The target was pyrroloquinoline quinone biosynthesis protein PqqD, and the binder was a nanobody; both are numbered sequentially from the first residue shown.

Target sequence: MEELNTRLAQCYKKDDQLVSREIAGELILVPIRAHANELDSIFTLNETGAWIWEQLDGEKSLAEICSGLVSEFEVNTETAEQDLLEIIQNLEAIQAVVKV
Starting nanobody sequence: QVQLVESGGGLVQAGGSLRLSCAASRRIDSFDAMAWFRQAPGKEREFVAKIEMADGSTTYGDSVKGRFTISRDKGKNTVYLQMDSLKPEDTAVYYCAAITIIRGAFLDELLYYWGQGTQVTVSS

Computed backbone of the complex, before any changes:
Amino acid sequence: MEELNTRLAQCYKKDDQLVSREIAGELILVPIRAHANELDSIFTLNETGAWIWEQLDGEKSLAEICSGLVSEFEVNTETAEQDLLEIIQNLEAIQAVVKV
Amino acid sequence: QVQLVESGGGLVQAGGSLRLSCAASRRIDSFDAMAWFRQAPGKEREFVAKIEMADGSTTYGDSVKGRFTISRDKGKNTVYLQMDSLKPEDTAVYYCAAITIIRGAFLDELLYYWGQGTQVTVSS
């Protein structure tokens, strides 16, 4: 099982098979060659999730993203770490991101 | 596991009316919403109407607003689309959809269950 500090040192990048589209203030993740109205499922990100998604460039570590999350959304560090690791796990599960 | 069966499609003259039905194999109040979409040949599938199961509120696509009405009957486990003042451009395969939302802290998954579709043809 990975330690917290080891996990926060990781970098992630967006999978190139998915694109994001903004609709009505929400970010929708769809496969690059799909029509959203014909899919059996779609995923939406809220404001915080969308901000995190835009930081996943393969260069920033999760620790760096966490620091940005704390300042951008005025949340405490413990909550930011837990939330960040949760969304990364969820994005990995749907193959939206890959570890660098 | 979830089956949706559309019925009520057919051929109708412009200005006419049809009522589509969507029978579900699972209680419709177990979904977050149910909806109708349509797809004309060579076009992308288009949103038509949605009804929220919790409060019955409805939303319509701009091209059908004022002419179409979505409704539900929980006792018959069925959602309806009443289509009035039909136009040739309403010609399409109409699909029923049921929607379940799996909510996460930052990421929601909207699961769609689709019916097989029913053809509506409006002659000029």
């Amino acid at each position: 099982m990975e330690e917290l500090n080891t996990r926060l040192a990781q970098c992630y990048k967006k999978d190139d098979q998915l694109v994001s589209r903004e609709i009505a203030g929400e970010l929708i993740l769809v496969p690059i060659r799909a029509h959203a109205n014909e899919l059996d499922s779609i995923f939406t990100l809220n404001e915080t999730g969308a901000w995190i998604w835009e930081q996943l460039d393969g260069e920033k570590s999760l620790a760096e993203i966490c620091s940005g999350l704390v300042s951008e959304f005025e949340v405490n560090t413990e909550t930011a770490e837990q939330d960040l690791l949760e969304i990364i796990q969820n994005l990995e599960a749907i193959q939206a991101v890959v570890k660098v | 596991q979830v089956q949706l069966v559309e019925s009520g499609g057919g051929l109708v003259q412009a200005g006419g009316s049809l009522r589509l039905s969507c029978a579900a194999s699972r209680r419709i109040d177990s979904f977050d919403a149910m909806a109708w979409f349509r797809q004309a040949p060579g076009k992308e599938r288009e949103f038509v109407a949605k009804i929220e199961m919790a409060d019955g509120s409805t939303t319509y696509g701009d091209s059908v607003k004022g002419r179409f009405t979505i409704s539900r009957d929980k006792g018959k486990n069925t959602v309806y689309l009443q289509m009035d003042s039909l136009k040739p451009e309403d010609t399409a395969v109409y699909y029923c959809a049921a929607i379940t939302i799996i909510r996460g802290a930052f990421l929601d998954e909207l699961l769609y269950y689709w019916g097989q579709g029913t053809q509506v043809t409006v002659s000029s």

Every effect on binding reported here comes from a computed score of the modelled interface, and none was measured in an experiment.

Trial 1 made one change to the template, the best design so far, which at this point was the starting nanobody. Consider p.Glu109Met, which was predicted to worsen binding; the template was kept. Glu109 sits in CDR3, the nanobody's third binding loop, where it packed against the target's Ser41 and Phe43. With methionine there, the model gave no pose firm enough to read contacts from. One possible reason is that methionine has no charged or polar end to place beside the target's Ser41.

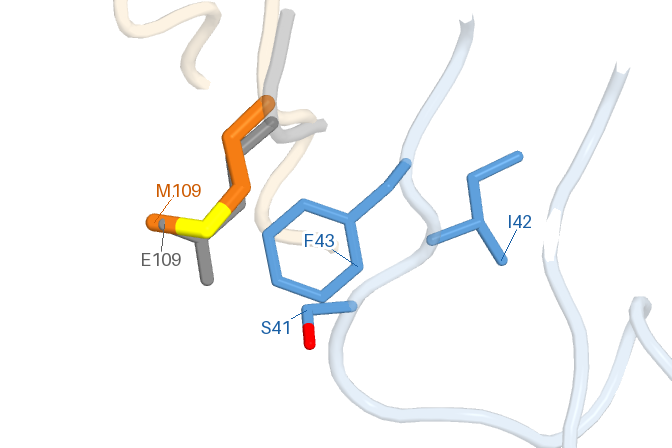
Close-up of p.Glu109Met near the target's Ser41, Ile42 and Phe43, with the old side chain in gray, the new one in orange and the target's residues in blue. Each close-up shows one of several predicted models, with close polar atoms joined by dashes; some don't hold up in repeat predictions, and the text doesn't count them.

Trial 2 combined four CDR3 changes. The p.Phe106Arg + p.Leu107Lys + p.Glu109Pro + p.Tyr112Trp variant was predicted to bind the target far less avidly than the template, which stayed in place. In the template, the binder's Phe106 packed on the target's Asn46, Thr48, Asp83 and Ile87, and Leu107 on Phe43 and Leu45. Glu109 covered Ser41 and Phe43, while Tyr112 packed on Asp40 and Ile42 and paired with Asp40 backbone to backbone. None of these contacts could be confirmed in the variant. Placing two positive charges where the binder had oily side chains may have contributed, but the four effects cannot be separated.

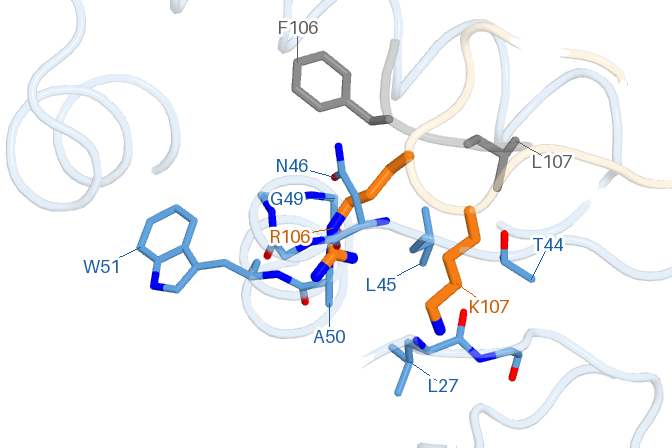
Close-up of p.Phe106Arg and p.Leu107Lys, laid onto the earlier design's pose, near target residues including Leu45, Asn46, Thr48 and Gly49.

Trial 3 also altered four CDR3 positions. Against the template, p.Phe106Tyr + p.Leu107Arg + p.Glu109Trp + p.Leu110Ala was predicted to leave a far poorer binder, and it was not carried forward. Besides the contacts of Phe106, Leu107 and Glu109 already described, the template's Leu110 packed on the target's Ile42 and Thr44 and shared a backbone-to-backbone hydrogen bond with Ile42. The variant's pose was too uncertain to show which of these survived. The charge of Arg107 beside the target's Phe43 and Leu45 is a plausible source of trouble, though the trial does not isolate it.

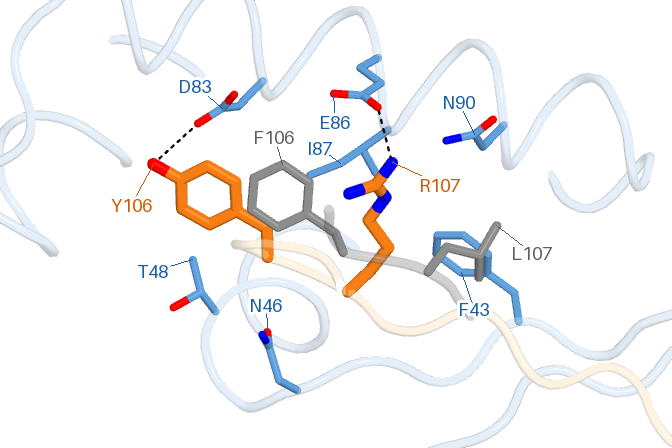
Close-up of p.Phe106Tyr and p.Leu107Arg near target residues including Phe43, Asn46, Asp83 and Ile87.

Trial 4 changed a single CDR3 residue. Under p.Phe106Thr, predicted binding to the target was worse, and the template stood. Phe106 had packed across the target's Asn46, Thr48, Asp83 and Ile87, and its backbone had bonded with that of Asn46. No dependable contacts were modelled for Thr106. Threonine is much smaller than phenylalanine and has no aromatic ring, so it probably could not cover the same surface.

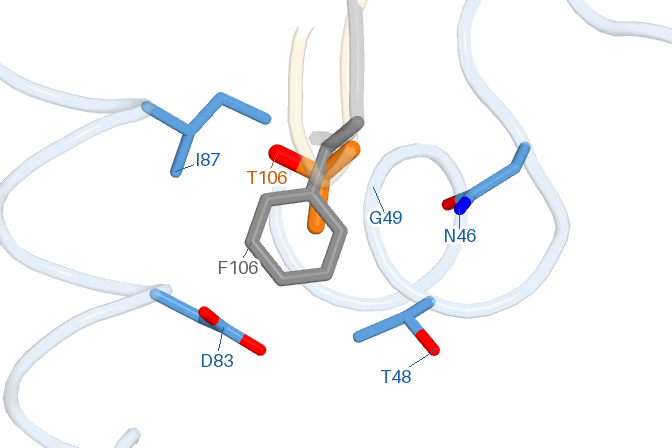
Close-up of p.Phe106Thr near the target's Asn46, Thr48, Gly49, Asp83 and Ile87.

Trial 5 made three CDR3 changes. For p.Ala105Gly + p.Asp108Arg + p.Leu111Ile on the target, the prediction was a large impairment, and the template was retained. In the template, the backbone of Ala105 hydrogen-bonded to the target's Asn46, and the backbones of Asp108 and the target's Thr44 were paired. Leu111 made only slight contact with the target's Asp40 and Ser41. The variant had no pose in which these could be traced. Since the two hydrogen bonds ran through the binder's backbone, the lost side chains do not explain the size of the drop, and no single change can be blamed.

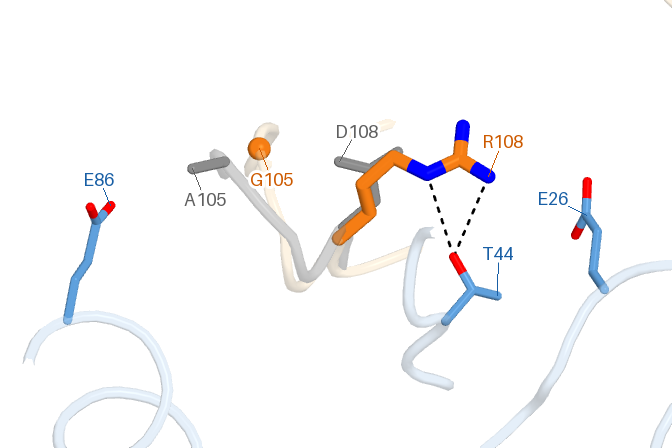
Close-up of p.Asp108Arg and p.Ala105Gly near the target's Glu26, Thr44 and Glu86.

Trial 6 tested one CDR3 change by itself. Consider p.Leu107Lys, which was predicted to worsen binding by a large margin; the template was unchanged. Leu107 had packed on the target's Phe43 and Leu45, two oily residues, and the model could not place Lys107 reliably. The likely reason is that a positively charged side chain gains little from an oily surface and loses its contact with water there. Because nothing else was altered, the predicted loss belongs to this substitution.

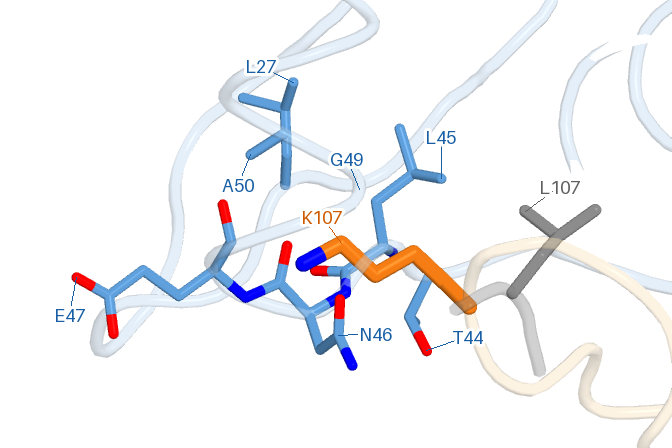
Close-up of p.Leu107Lys, laid onto the earlier design's pose, near target residues including Thr44, Leu45, Asn46 and Gly49.

Trial 7 enlarged three CDR3 side chains. The p.Ala105Met + p.Phe106Trp + p.Leu110Tyr variant was predicted to bind about as well as the template, so the template was not replaced. Met105 kept the backbone hydrogen bond to the target's Asn46. Trp106 still packed on the target's Thr48, Asp83 and Ile87, though no longer on Asn46, and kept its backbone pairing with Asn46. Tyr110 preserved both the packing on the target's Ile42 and Thr44 and the backbone bond to Ile42. The largely conserved contacts fit the flat result, and the aromatic ring of tryptophan probably stood in for that of phenylalanine.

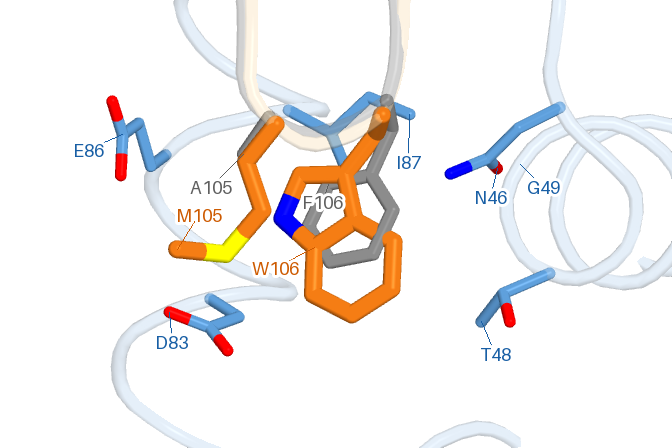
Close-up of p.Phe106Trp and p.Ala105Met near target residues including Asn46, Thr48, Asp83 and Ile87.

Trial 8 changed one CDR3 residue. Against the template, p.Leu111Lys was predicted to leave a better binder, and it became the new template. Leu111 had made only slight contact with the target's Asp40 and Ser41, and Lys111 did the same. Elsewhere, the binder's Phe106 gained packing on the target's Gly49, while Leu110 lost its packing on Ile42. These small shifts do not account for the gain. The positive charge of lysine near the negative charge of Asp40 may have helped, although no salt bridge was modelled.

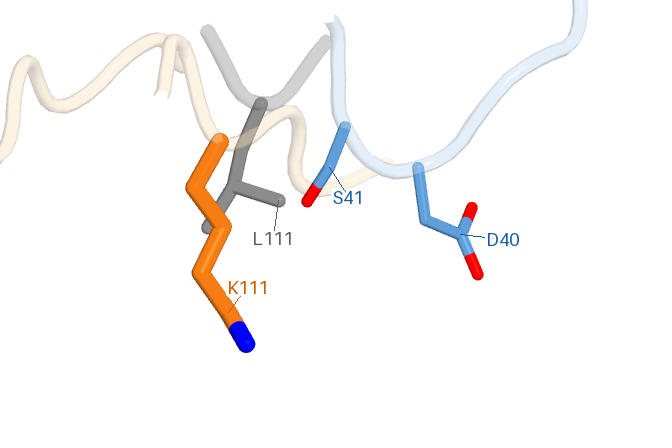
Close-up of p.Leu111Lys near the target's Asp40 and Ser41.

Trial 9 made four CDR3 changes to the new template. Under p.Phe106Leu + p.Leu107Lys + p.Asp108Glu + p.Tyr112Val, predicted binding to the target was far worse, and the changes were dropped. The template's Phe106 packed on the target's Thr48, Gly49, Ile52, Asp83 and Ile87, and its Leu107 on Phe43, Leu45 and Ile87. Asp108 and Tyr112 held backbone pairings with Thr44 and Asp40, and Tyr112 also packed on Asp40 and Ile42. No trustworthy replacement contacts emerged. Lysine at 107 had already been predicted to be very harmful alone, so its charge probably contributed here; the shares of the other three changes remain unknown.

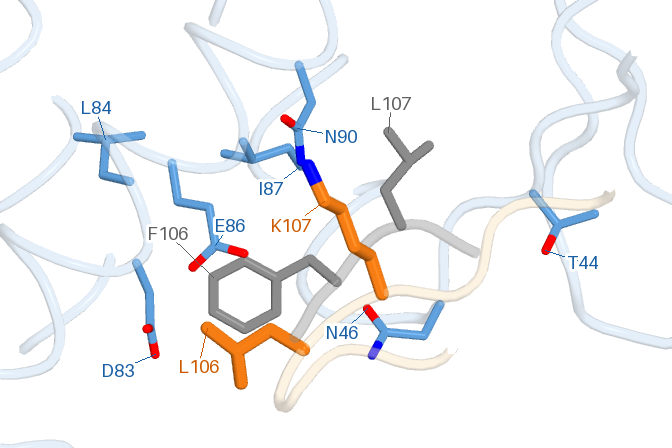
Close-up of p.Phe106Leu and p.Leu107Lys, laid onto the earlier design's pose, near target residues including Thr44, Asn46, Asp83 and Ile87.

Trial 10 joined one CDR2 change to three in CDR3. For p.Met53Trp + p.Ala105Arg + p.Asp108Thr + p.Leu110Tyr on the target, the prediction was an improvement, and all four changes entered the template. Arg105 kept the backbone hydrogen bond to the target's Asn46 and added salt bridges with Asp83 and Glu86. Tyr110 packed on Ile42 and Thr44, while Thr108 retained the backbone pairing with Thr44. Position 53 had no steady contact before or after. Leu107 gained Asn90 and Ile94, but framework residues Phe37, Gln39 and Glu44 each lost a contact with the target. The attraction between Arg105 and the two acidic target residues is a likely contributor, but the trial cannot assign it the credit.

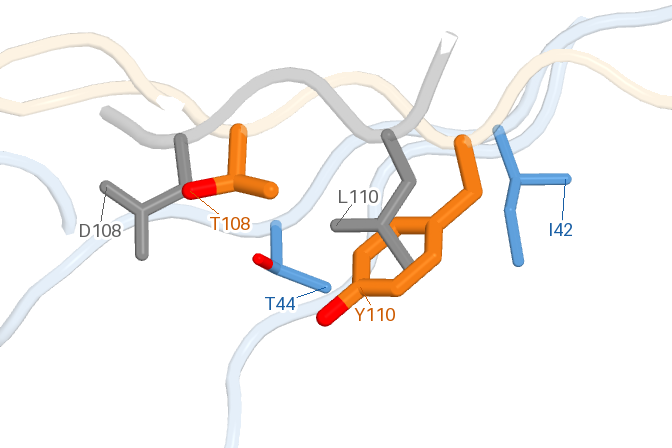
Close-up of p.Leu110Tyr and p.Asp108Thr near the target's Ile42 and Thr44.

Trial 11 made four CDR3 changes. Consider p.Leu107Asp + p.Thr108Phe + p.Glu109Asp + p.Lys111Leu, which was predicted to worsen binding greatly; the template was kept. Its Leu107 packed on the target's Phe43, Leu45, Asn90 and Ile94. Glu109 hydrogen-bonded to Ser41 and packed on Ser41 and Phe43, Thr108 paired with the backbone of Thr44, and Lys111 packed on Leu39. The model offered no reliable view of the altered residues. A negative charge at 107 probably suited this mostly oily patch poorly, but the contributions of the four changes were not separated.

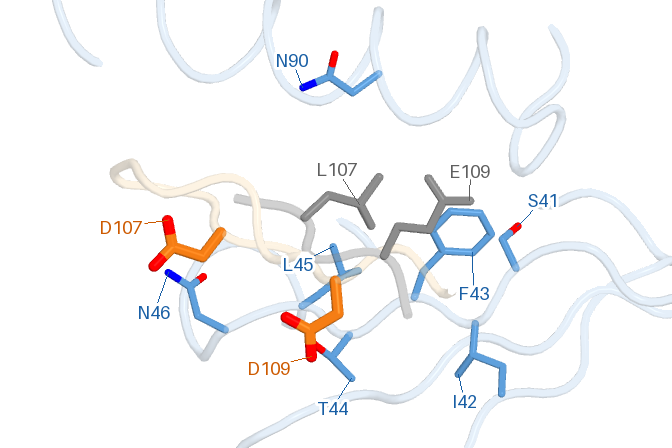
Close-up of p.Glu109Asp and p.Leu107Asp near target residues including Ser41, Phe43, Leu45 and Asn90.

Trial 12 paired two CDR1 changes with one in CDR3. The p.Ile28Leu + p.Ala33Asp + p.Tyr112Phe variant was predicted to bind the target more avidly than the template, and it became the new template. Positions 28 and 33 had no steady contact with the target before or after. Phe112 kept the backbone pairing with the target's Asp40 and packed on both Asp40 and Ile42, whereas Tyr112 had packed only on Ile42. Phenylalanine lacks tyrosine's polar hydroxyl, which may suit packing on Ile42, but the benefit cannot be assigned to position 112 alone.

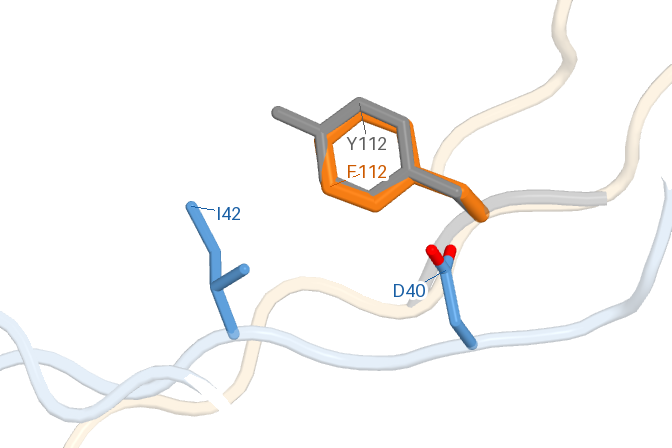
Close-up of p.Tyr112Phe near the target's Asp40 and Ile42.

Trial 13 combined one CDR2 change with two in CDR3. Against the template, p.Glu52Asp + p.Phe106Gly + p.Thr108Asp was predicted to leave a poorer binder, and the template was retained. Phe106 had packed on the target's Asn46, Thr48, Asp83, Glu86 and Ile87; Gly106 kept only the backbone pairing with Asn46. Asp108 preserved the bond to the backbone of Thr44, and position 52 had no steady contact in either design. Arg105 lost its backbone hydrogen bond to Asn46, and Leu107 exchanged packing on Phe43 for Leu91. Glycine has no side chain to cover the target, which probably explains part of the loss.

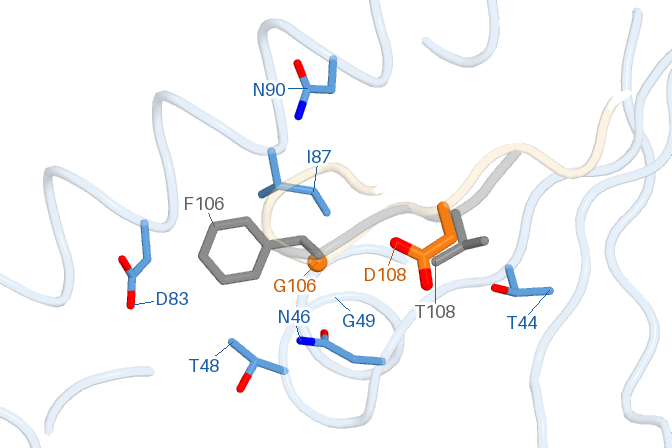
Close-up of p.Phe106Gly and p.Thr108Asp near target residues including Thr44, Asn46, Thr48 and Asp83.

Trial 14 made three CDR3 changes. Under p.Thr100Leu + p.Arg105Lys + p.Phe106His, predicted binding to the target was essentially unaffected, and the template stayed. Lys105 kept the backbone bond to the target's Asn46 and a salt bridge with Asp83, but lost the one with Glu86. His106 gave up packing on Glu86, retained the rest of the packing made by Phe106 and added hydrogen bonds to Asn46 and Asp83. Position 100 had no steady contact, and Leu107 lost Ile94. The retained positive charge and aromatic ring plausibly kept the balance near even.

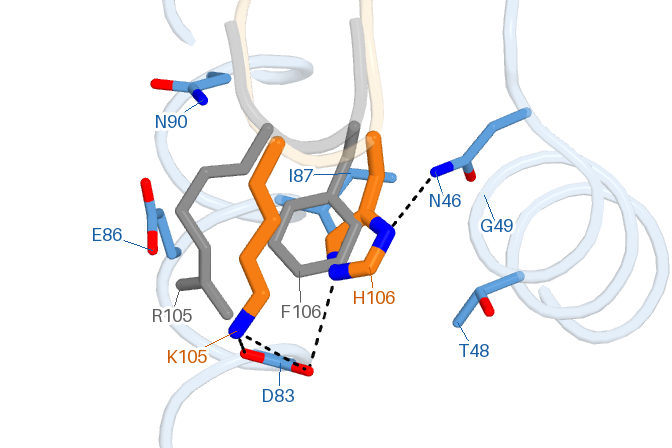
Close-up of p.Phe106His and p.Arg105Lys near target residues including Asn46, Thr48, Asp83 and Glu86.

Trial 15 changed four CDR3 residues. For p.Arg105Lys + p.Phe106Tyr + p.Tyr110Phe + p.Lys111Tyr on the target, the prediction was a wash, and nothing was carried forward. Lys105 again kept Asp83 but not Glu86 as a salt-bridge partner. Tyr106 packed on the target's Thr48, Gly49, Ile52, Asp83 and Ile87, and hydrogen-bonded to Asp83. Phe110 preserved all the contacts of Tyr110, and Tyr111 packed on Ser41 and Phe43, where Lys111 had made only light contact with Leu39, Asp40 and Ser41. Against these gains, Leu107 exchanged Phe43 and Ile94 for Leu91, and Glu109 lost its hydrogen bond to Ser41. Gains and losses appear to have offset each other.

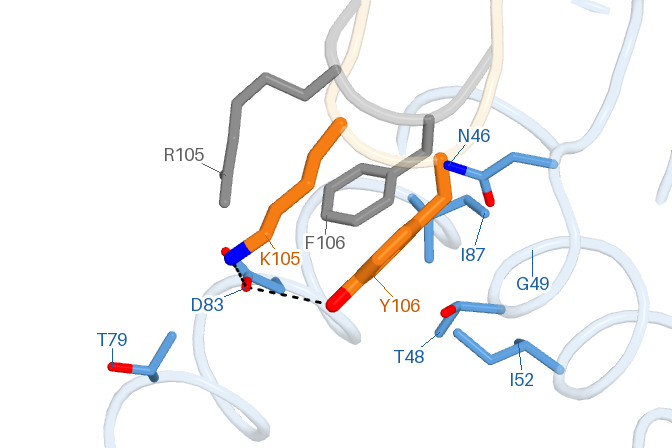
Close-up of p.Phe106Tyr and p.Arg105Lys near target residues including Asn46, Thr48, Asp83 and Ile87.

Trial 16 again made four CDR3 changes. Consider p.Arg105Lys + p.Phe106Tyr + p.Leu107Phe + p.Thr108Trp, which was predicted to worsen binding; the template was not replaced. Lys105 made the same contacts as in the previous trial. Tyr106 hydrogen-bonded to the target's Asp83 but lost the packing of Phe106 on Glu86 and Ile87. Phe107 kept all four packing partners of Leu107 and added Leu91, while Trp108 retained the backbone pairing with Thr44. These mostly preserved contacts do not explain the predicted drop, and the responsible change is unresolved.

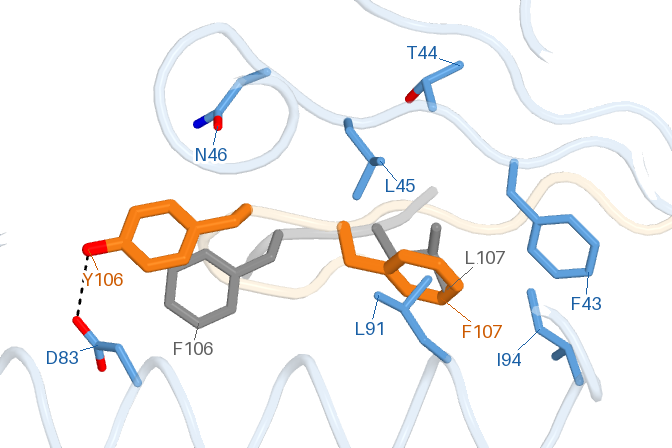
Close-up of p.Phe106Tyr and p.Leu107Phe near target residues including Phe43, Leu45, Asp83 and Ile94.

The best design overall was therefore the template set in trial 12. It carried p.Ile28Leu + p.Ala33Asp + p.Met53Trp + p.Ala105Arg + p.Asp108Thr + p.Leu110Tyr + p.Leu111Lys + p.Tyr112Phe and was predicted to bind far better than the starting nanobody.

Final nanobody sequence: QVQLVESGGGLVQAGGSLRLSCAASRRLDSFDDMAWFRQAPGKEREFVAKIEWADGSTTYGDSVKGRFTISRDKGKNTVYLQMDSLKPEDTAVYYCAAITIIRGRFLTEYKFYWGQGTQVTVSS

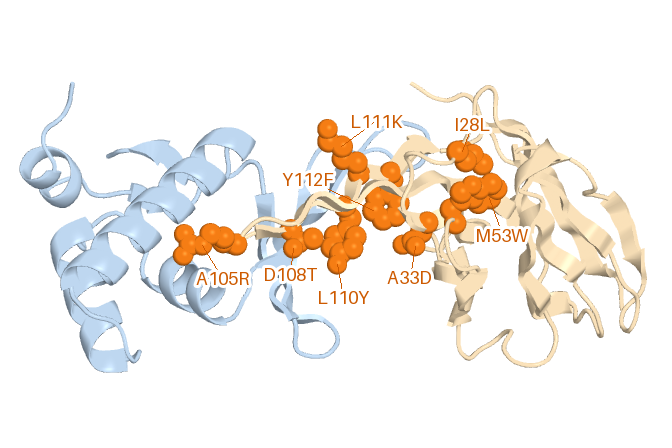
The whole final complex, with the target in pale blue, the binder in pale orange and the side chains that differ from the start shown as orange spheres.

Taken together, the predictions favored a binder that meets PqqD mainly through CDR3 residues 105 to 112. Backbone pairing with the target's Asp40, Ile42, Thr44 and Asn46 runs through this stretch, and the side chains fill in around it.

At 105, a positive side chain suited the target's acidic Asp83 and Glu86. Arginine reached both and lysine only Asp83, although neither was tested alone. At 106, the predictions favored an aromatic ring: threonine alone was worse, and glycine, leucine and arginine appeared only in losing combinations, whereas tryptophan, histidine and tyrosine each appeared in a combination that held level. At 107, an oily side chain was favored against Phe43, Leu45 and Ile94, and charge was best avoided. Lysine failed badly alone, while arginine and aspartate fell in poor combinations. Phenylalanine packed well there, yet its combination also scored worse.

Glutamate was the safest choice at 109, since methionine alone was worse and proline, tryptophan and aspartate appeared only in losing groups. At 110, tyrosine or phenylalanine could pack on Ile42 and Thr44; alanine was tried only in a losing group. Lysine at 111 was the one gain isolated to a single change, though its contacts did not explain it. Phenylalanine at 112 suited Asp40 and Ile42 in a winning combination, while tryptophan and valine were seen only in losing ones. The preference at 108 remains open, because its modelled contact ran through the backbone and its substitutions always came with others. The same caution applies to positions 28, 33 and 53, which changed in winning combinations without ever steadily touching the target.